Biochemist: What is the target?

Structural biologist: The SH2 domain of the transcription elongation factor Spt6 from Emericella nidulans. The binder is a nanobody. Every structure and binding change we discuss is a computed prediction, not a measurement.

Biochemist: These are the sequences, each numbered sequentially rather than by an antibody scheme.

Target: PLFRPFNSTQAVEFLGSQSRGDVVIRPSSKGPDHLAVTWKVADGIFQHIDVLELDKENEFSVGRTLKVGGRFTYSDLDDLIFNHVKAMAKKVDEMMLHEKY

Starting nanobody: QVQLVESGGGLVQTGDSLRLSCAASGRTSSIKVMGWFRQAPGKERELVAAINVRYGRTYYADFAKGRFTISRDNAKNMLYLRMSSLKPEDTAVYYCAANTRPRGELRRESYTYWGQGTQVTVSS

Structure prediction before any mutation:
């Protein structure tokens, strides 16, 4: 994953030419303790995930605790991407295959 | 063990652009953060810009914002600093540095490996 200095519109535009499942990590309008992850769910379908960063040493550091939706907690960005975003992508793929049959 | 070698310094005129390069070799997988520092005569070495190797998040000192761009080529293990709108006060030796820990990213003392530096001189 790569940080990009994008707002939500720019992230969607960028991901439009990218593969399904790709993400952009970007600044959040909520302030320096927040990140946004924009995820290409499917062609023309994108989801924006707000991430609260806790236990930051400075504005450059990635928070040691990352919270999504008030209920989900992750230890770093790799944990969040793999165990939140990729997990949801797998469930979407399974639902799509199930619908075909 | 990590080796860092800078290049691209030189004498330029006020208003010019210049791109510095830093080649990293050795155990580069241990690097978590890379940065550019500069030291003008009689002054302390100061952070110019830093980049997180894994995620690409960047940081710029106030004097660098809007004029300098830090970037990295992950495949080639190259770090770059593009400097534009150069001013005489940008005259300094510029150092490439690497930090192997995910903490202290903005502090000079946290950087373990250093290049030998490249001189940038900006004339009026």
């Amino acid at each position: 994953p790569l940080f990009r200095p994008f707002n939500s519109t720019q992230a969607v535009e960028f991901l439009g030419s990218q593969s399904r499942g790709d993400v952009v990590i970007r600044p959040s309008s909520k302030g320096p303790d927040h990140l946004a992850v924009t995820w290409k769910v499917a062609d023309g379908i994108f989801q924006h995930i707000d991430v609260l960063e806790l236990d930051k040493e400075n504005e450059f550091s990635v928070g040691r605790t990352l919270k999504v939706g008030g209920r989900f907690t992750y230890s770093d960005l790799d944990d969040l991407i793999f165990n939140h975003v990729k997990a949801m992508a797998k469930k979407v793929d399974e639902m799509m295959l199930h619908e075909k049959y | 063990q990590v080796q860092l070698v800078e290049s691209g310094g030189g004498l330029v005129q006020t208003g010019d652009s210049l791109r510095l390069s830093c080649a990293a070799s050795g155990r580069t997988s241990s690097i978590k953060v890379m940065g550019w520092f500069r030291q003008a005569p009689g002054k302390e070495r100061e952070l110019v810009a830093a980049i997180n190797v894994r995620y690409g998040r960047t940081y710029y000192a106030d004097f660098a914002k809007g004029r300098f761009t830090i970037s990295r080529d992950n495949a080639k293990n190259m770090l770059y600093l593009r400097m534009s709108s150069l001013k005489p006060e940008d005259t300094a030796v510029y150092y490439c540095a690497a930090n192997t820990r995910p903490r202290g990213e903005l502090r000079r003392e946290s950087y373990t490996y250093w290049g030998q530096g490249t001189q940038v001189t900006v004339s009026s």

Where is the site?

Structural biologist: Mostly on target loops, one running from K56 to V62 and another at the N-terminus around F3, with E53 on a strand and L77 on a helix. The binder's V33 in CDR1, A50, N52, R57 and Y59 in CDR2, and E105 and L106 in CDR3 surround target F60. Binder Y55 lies against target F3, V62 and L77, while binder arginines pair with target E53, E57 and D78.

Biochemist: Each substitution is in the binder, and each mutant is compared with the parent sequence, the best so far. Do A50->S and Y55->M favour or disfavour binding?

Structural biologist: They strongly disfavour it in the prediction, leaving no reliable pose. A50 rests against target F60, and Y55 adds hydrogen bonds with target D78 and the F3 backbone to its packing. Serine brings polarity to a nonpolar contact, and methionine lacks tyrosine's ring and hydroxyl. Either could be responsible.

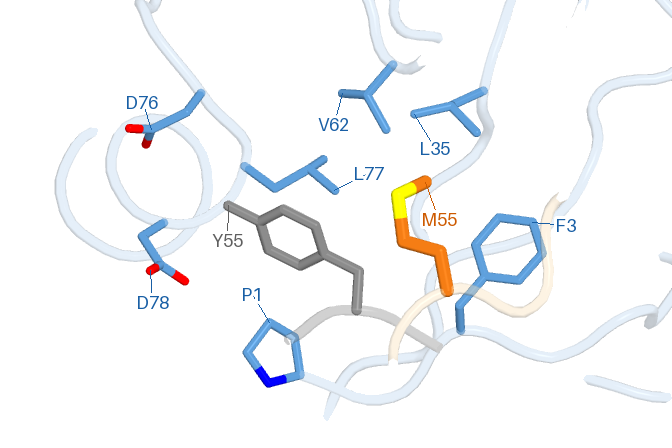
Y55->M near target F3, V62, L77 and D78, with the old side chain gray, the new one orange and target residues blue. Dashes in these pictures mark polar contacts in a single prediction; a bond that most other predictions lack is treated as absent in the text.

Biochemist: Gain, loss or no change from G104->K with L106->F?

Structural biologist: A large predicted loss, with no trustworthy placement. In CDR3, the backbone of G104 hydrogen-bonds to target E57, and L106 lies against target N58 and F60. Both replacements are bulkier and may crowd that loop.

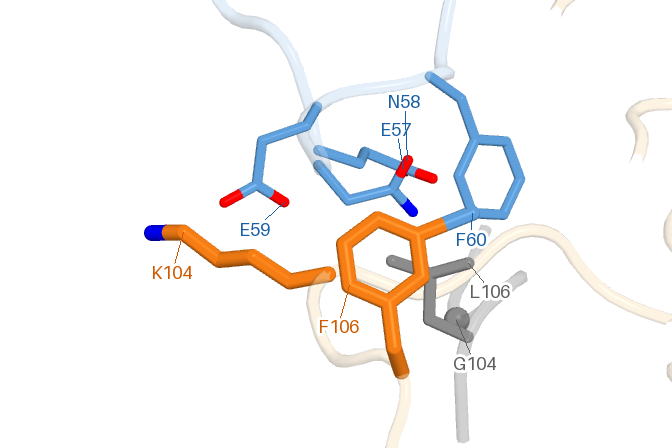
G104->K and L106->F beside target E57, N58, E59 and F60.

Biochemist: Verdict on V33->W with R57->Y?

Structural biologist: Highly detrimental, as modelled, and the pose is uncertain. R57 lies against target F3 and F60, forms a salt bridge with E53, and hydrogen-bonds to the F60 and S61 backbone, despite the like charge of target K56 nearby. Tyrosine cannot make that salt bridge, and tryptophan may be too big for valine's place against F60.

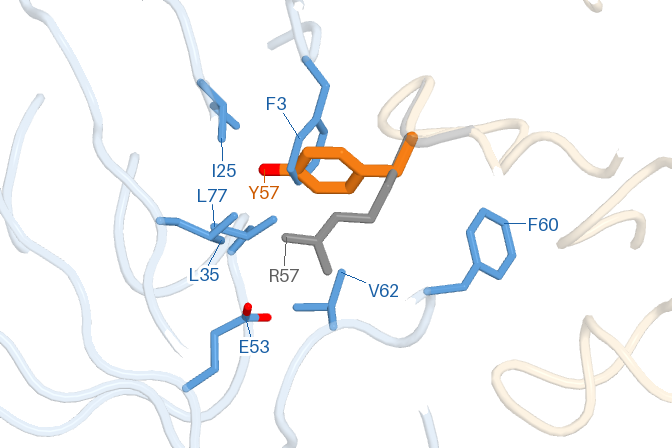
R57->Y laid onto the parent pose, near target F3, E53 and F60.

Biochemist: Would you expect E105->K with R107->Y to loosen the binder's hold?

Structural biologist: Yes, a much looser hold is predicted, with no credible pose. E105 sits near the like-charged target E57, so lysine looks attractive. But E105 also touches target F60 and hydrogen-bonds to S61, and replacing R107 removes a salt bridge with E57. Those costs may outweigh the charge reversal.

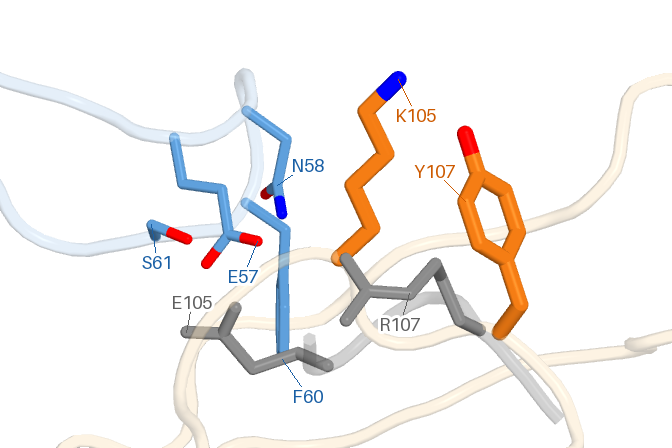
E105->K and R107->Y laid onto the parent pose, near target E57, F60 and S61.

Biochemist: Comment on whether V33->A with E105->I favours binding.

Structural biologist: It heavily disfavours predicted binding, and the binder finds no dependable position. Alanine offers target F60 less surface than valine, while isoleucine is branched and cannot make glutamate's hydrogen bond to target S61. I cannot separate the two.

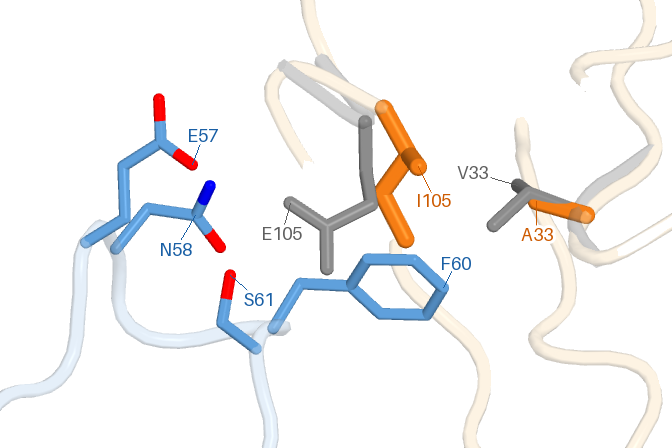
V33->A and E105->I laid onto the parent pose, near target F60 and S61.

Biochemist: Gain, loss or no change from A50->L with I51->F?

Structural biologist: Essentially no predicted change, so the parent sequence stays. Leucine meets target F60 as alanine does, and position 51 only grazes it either way. Binder Y55 trades packing on target F3 for L35, and binder L106 loses F60. The extra bulk seems to rearrange contacts without improving them.

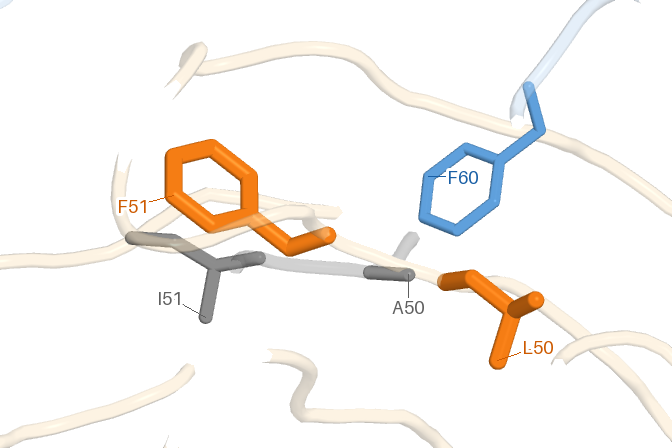
A50->L and I51->F beside target F60.

Biochemist: Verdict on V33->W with R57->V?

Structural biologist: Severely detrimental in the model, without a convincing pose. Valine has neither arginine's reach nor its charge for target E53. However, this mutant again puts tryptophan against target F60, so the blame cannot be pinned on position 57.

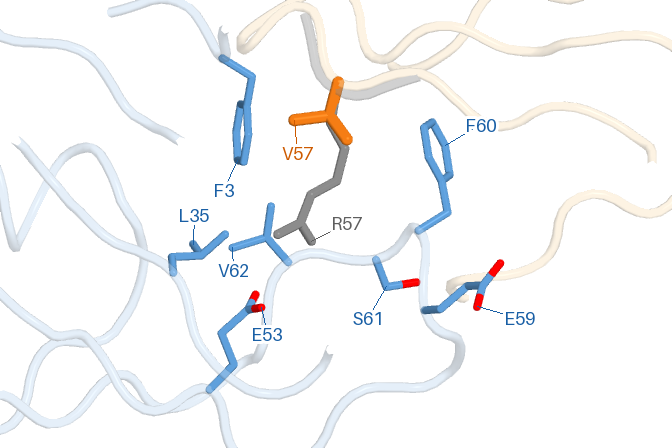
R57->V laid onto the parent pose, near target F3, E53, F60 and S61.

Biochemist: Would R54->F with Y55->G loosen the hold?

Structural biologist: Yes, greatly, by prediction, and no pose is well supported. These CDR2 neighbours both engage target D78, through a salt bridge and a hydrogen bond, and neither replacement can do that. Glycine also removes the ring lying against target F3, V62 and L77.

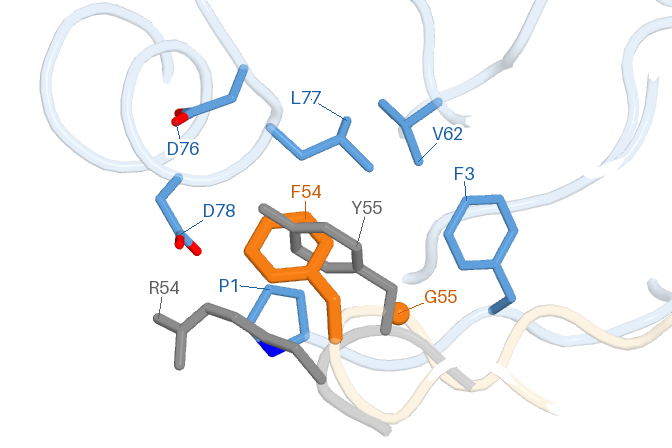
R54->F and Y55->G laid onto the parent pose, near target F3, V62, L77 and D78.

Biochemist: Do V33->F and R57->K favour or disfavour binding?

Structural biologist: They sharply disfavour computed binding, leaving the placement unresolved. Lysine keeps the charge for target E53, but lacks the flat guanidinium group that can donate several hydrogen bonds at once. Phenylalanine at 33 may also crowd target F60.

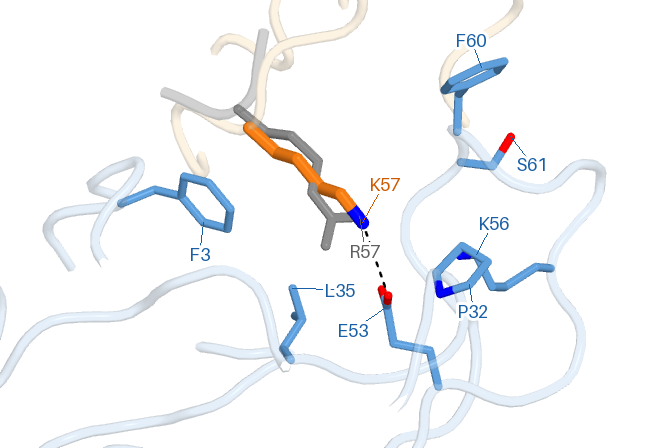
R57->K among target F3, E53, K56, F60 and S61.

Biochemist: Gain, loss or no change from N52->G with Y59->P?

Structural biologist: A predicted gain, and this mutant becomes the parent sequence. Both original side chains lie against target F60. Proline keeps that contact, glycine only brushes it, and the pose shifts. Binder Y55 picks up target S61, and binder L106 picks up target E59. Binder R54 loses its salt bridge with target D78, but two like-charge pairings also go: binder R103 with target R64, and binder E105 with target E57. Smaller residues may let the binder settle better around F60, though neither is tested alone.

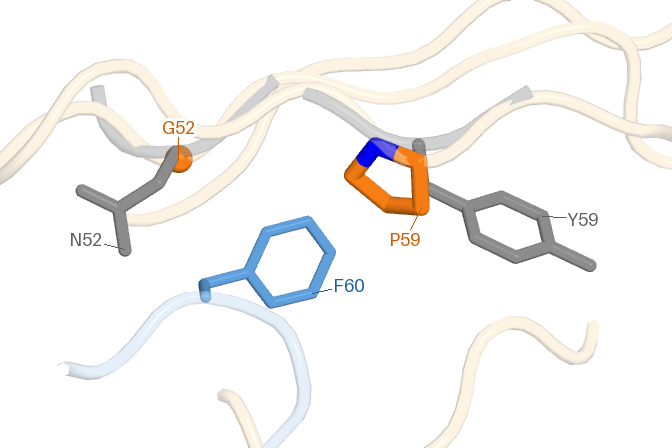
N52->G and Y59->P beside target F60, with the old binder laid onto the new pose.

Biochemist: Verdict on R57->Y with P102->W?

Structural biologist: Very detrimental, as predicted binding goes, with no reliable pose. R57 still bridges to target E53 and bonds to the S61 backbone in the new parent, so tyrosine gives up a lot. P102 hardly reaches target N58, but exchanging it for tryptophan could reshape CDR3.

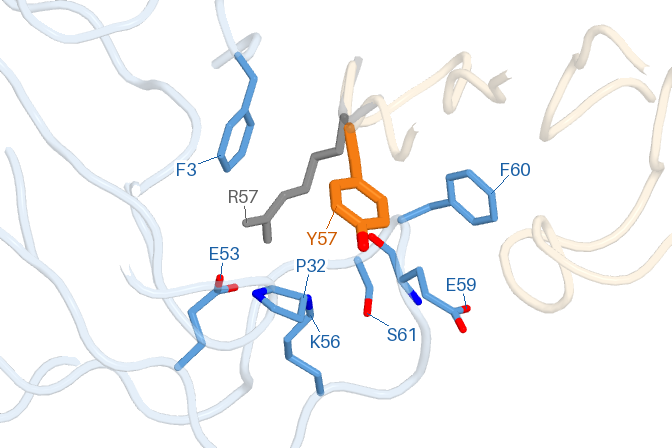
R57->Y laid onto the parent pose, near target F3, E53, F60 and S61.

Biochemist: Would you expect G56->Y with P59->E to loosen the hold?

Structural biologist: Yes, the modelled hold loosens. G56 only skims target L2 and F3, whereas tyrosine reaches target P5. Meanwhile binder Y55 loses its backbone hydrogen bond with F3, and binder R57 its packing there. The new glutamate keeps target F60 but also meets target E59, acid against acid. Either disturbance could outweigh the added contact.

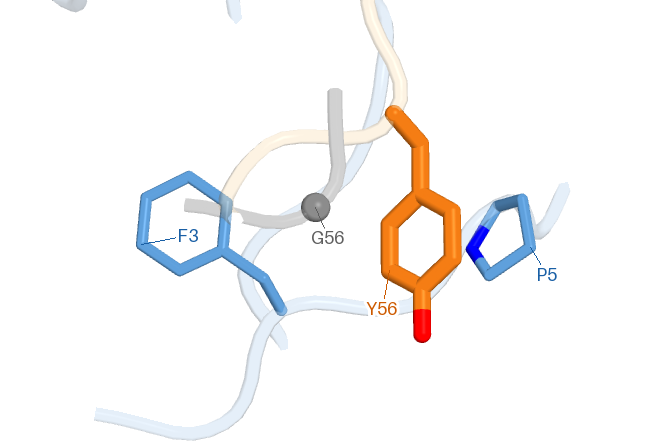
G56->Y near target F3 and P5.

Biochemist: Comment on whether Y55->M with P59->M favours binding.

Structural biologist: It disfavours predicted binding by a wide margin, and no pose is convincing. Y55 lies against target F3, S61 and V62, and P59 against target F60. Methionine is hydrophobic but flexible, so it may be a poor stand-in for either ring.

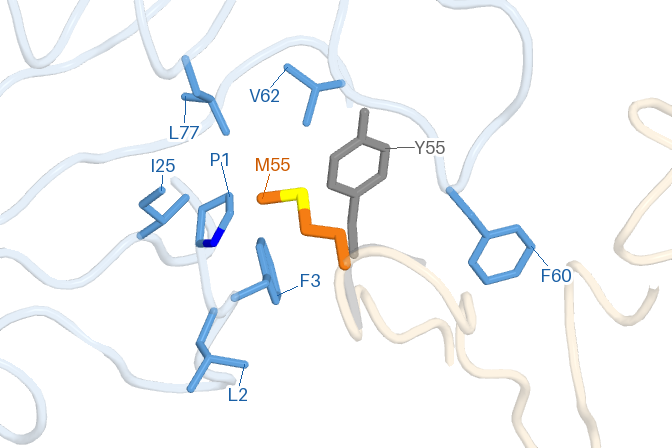
Y55->M near target F3, F60, V62 and L77.

Biochemist: Gain, loss or no change from R54->K with E105->G?

Structural biologist: A computed gain, and both substitutions join the parent sequence. Position 54 only brushes target L2, before and after. E105 grazes target E59, and glycine lightly touches both E59 and F60. Removing an acid beside an acidic loop may help, but such faint contacts do not really explain the result.

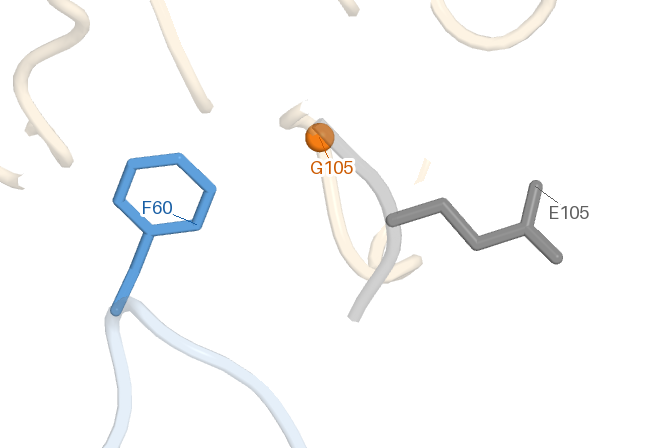
E105->G near target F60, with the old binder laid onto the new pose.

Biochemist: Verdict on K32->N with L106->V?

Structural biologist: Beneficial in the prediction, so both are carried forward. Position 32, in CDR1, has no persistent target contact with either residue. L106 rests on target E59 in this parent, while valine rests on both E59 and F60. The shorter branched side chain may fit more snugly, although an indirect effect from position 32 remains possible.

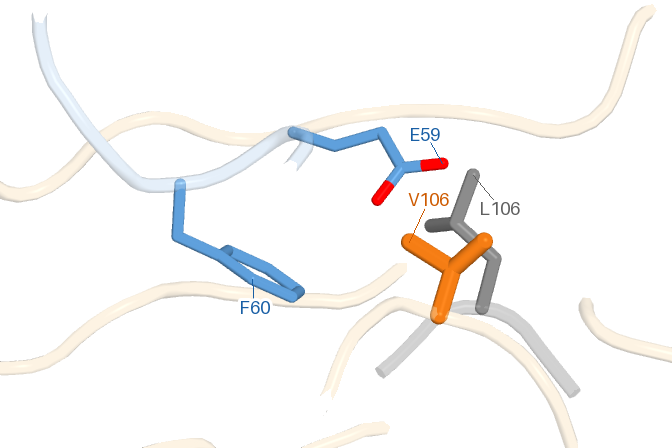
L106->V beside target E59 and F60.

Biochemist: Would A50->S with Y55->N loosen the hold?

Structural biologist: Yes, it is predicted to loosen greatly. Serine scarcely touches target F60, where alanine packs. Asparagine still meets target F3, but loses the backbone hydrogen bond with it and the packing on S61, V62 and L77. New hydrogen bonds, from N55 to the target F60 backbone and from binder R57 to the target P32 backbone, apparently cannot compensate.

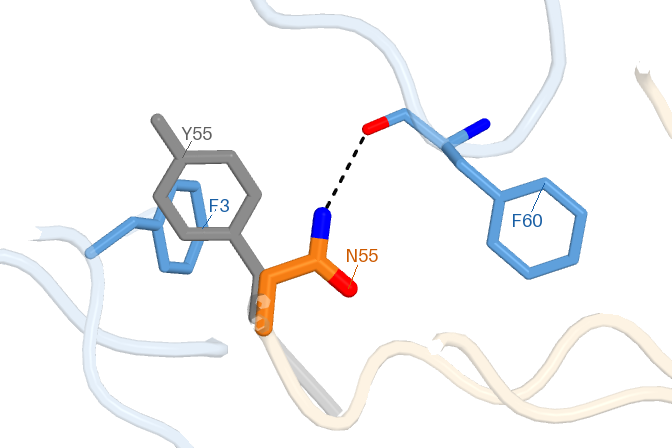
Y55->N near target F3 and F60, with the old binder laid onto the new pose.

Biochemist: Do P59->A and G104->S favour or disfavour binding?

Structural biologist: They disfavour it in the model. P59 lies against target E59 and F60, and alanine keeps only F60. The backbone of G104 now hydrogen-bonds to target N58, whereas serine merely brushes N58 and E59. That bond may need a backbone shape that glycine adopts more easily.

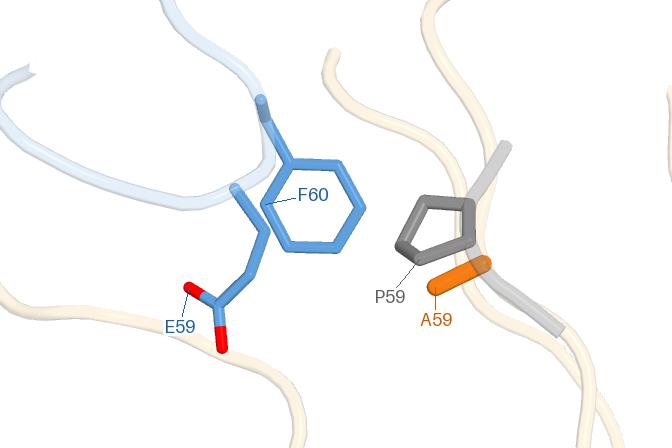
P59->A beside target E59 and F60.

Biochemist: Gain, loss or no change from Y55->F with G105->W?

Structural biologist: A large predicted loss, with no dependable pose. Phenylalanine removes only the hydroxyl from the ring against target F3, S61, V62 and L77. Tryptophan adds great bulk where glycine skims target N58, E59 and F60. I suspect crowding, but cannot rule out a role for the hydroxyl.

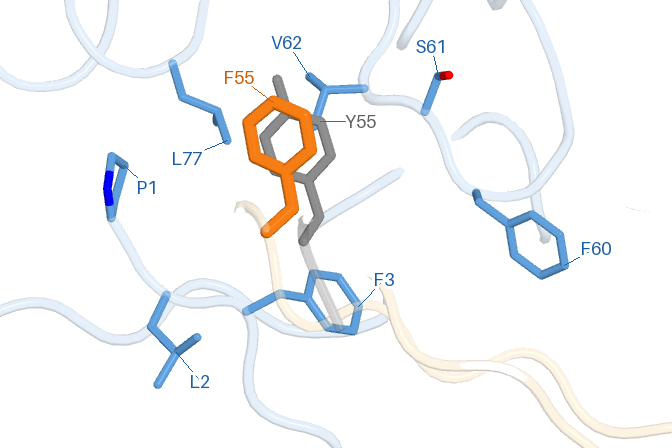
Y55->F near target F3, S61, V62 and L77.

Biochemist: Verdict on A50->V with R57->K?

Structural biologist: Strongly detrimental, as computed, and the placement is uncertain. Lysine may not reproduce arginine's hold on target E53 and the S61 backbone. Valine adds bulk against target F60, but the larger leucine is tolerated at 50 in an earlier parent, so I lean towards lysine as the cause.

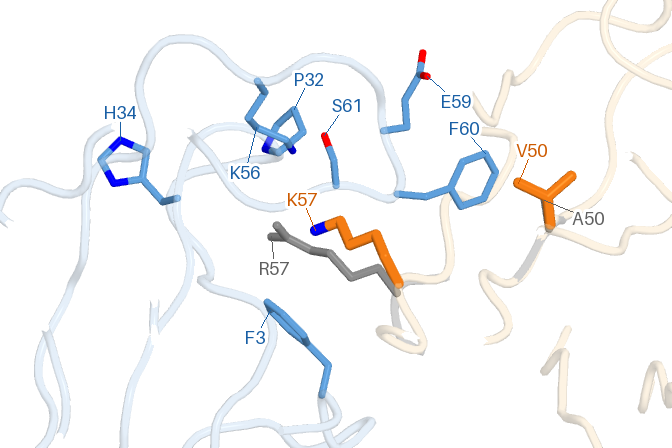
A50->V and R57->K laid onto the parent pose, near target F3, K56, F60 and S61.

Biochemist: Which design is best overall?

Structural biologist: The one carrying K32->N, N52->G, R54->K, Y59->P, E105->G and L106->V. Its predicted binding is far better than the starting nanobody's, though its modelled interface is only moderately certain.

Final nanobody: QVQLVESGGGLVQTGDSLRLSCAASGRTSSINVMGWFRQAPGKERELVAAIGVKYGRTPYADFAKGRFTISRDNAKNMLYLRMSSLKPEDTAVYYCAANTRPRGGVRRESYTYWGQGTQVTVSS

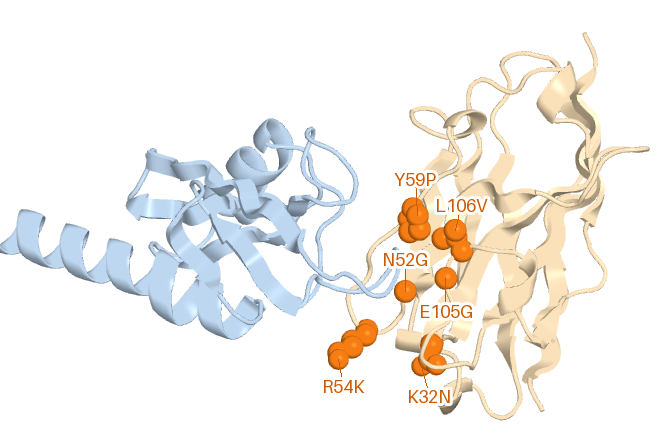
The whole final complex, with the target pale blue, the binder pale orange and the side chains that differ from the start as orange spheres.

Biochemist: So what does this target want from a binder?

Structural biologist: The predictions favour compact nonpolar side chains around target F60, supplied by binder V33, A50, P59 and V106, with glycine at 52. They favour tyrosine at binder 55, against target F3, S61, V62 and L77 and bonded backbone to backbone with F3. At binder 57 they favour arginine, which spans target F3 and F60, pairs with E53 and bonds to the S61 backbone. In CDR3, they favour keeping R103 to pair with target E57, G104 to bond with target N58, and glycine at 105.

They argue against replacing binder Y55 or R57, even conservatively, and against aromatic bulk at binder 33, 56, 102, 105 or 106, serine at 50, or an acid at 59. Since every mutant carries paired substitutions, each preference is an inference, best supported at 55 and 57, where every mutant with a replacement is predicted to bind far worse.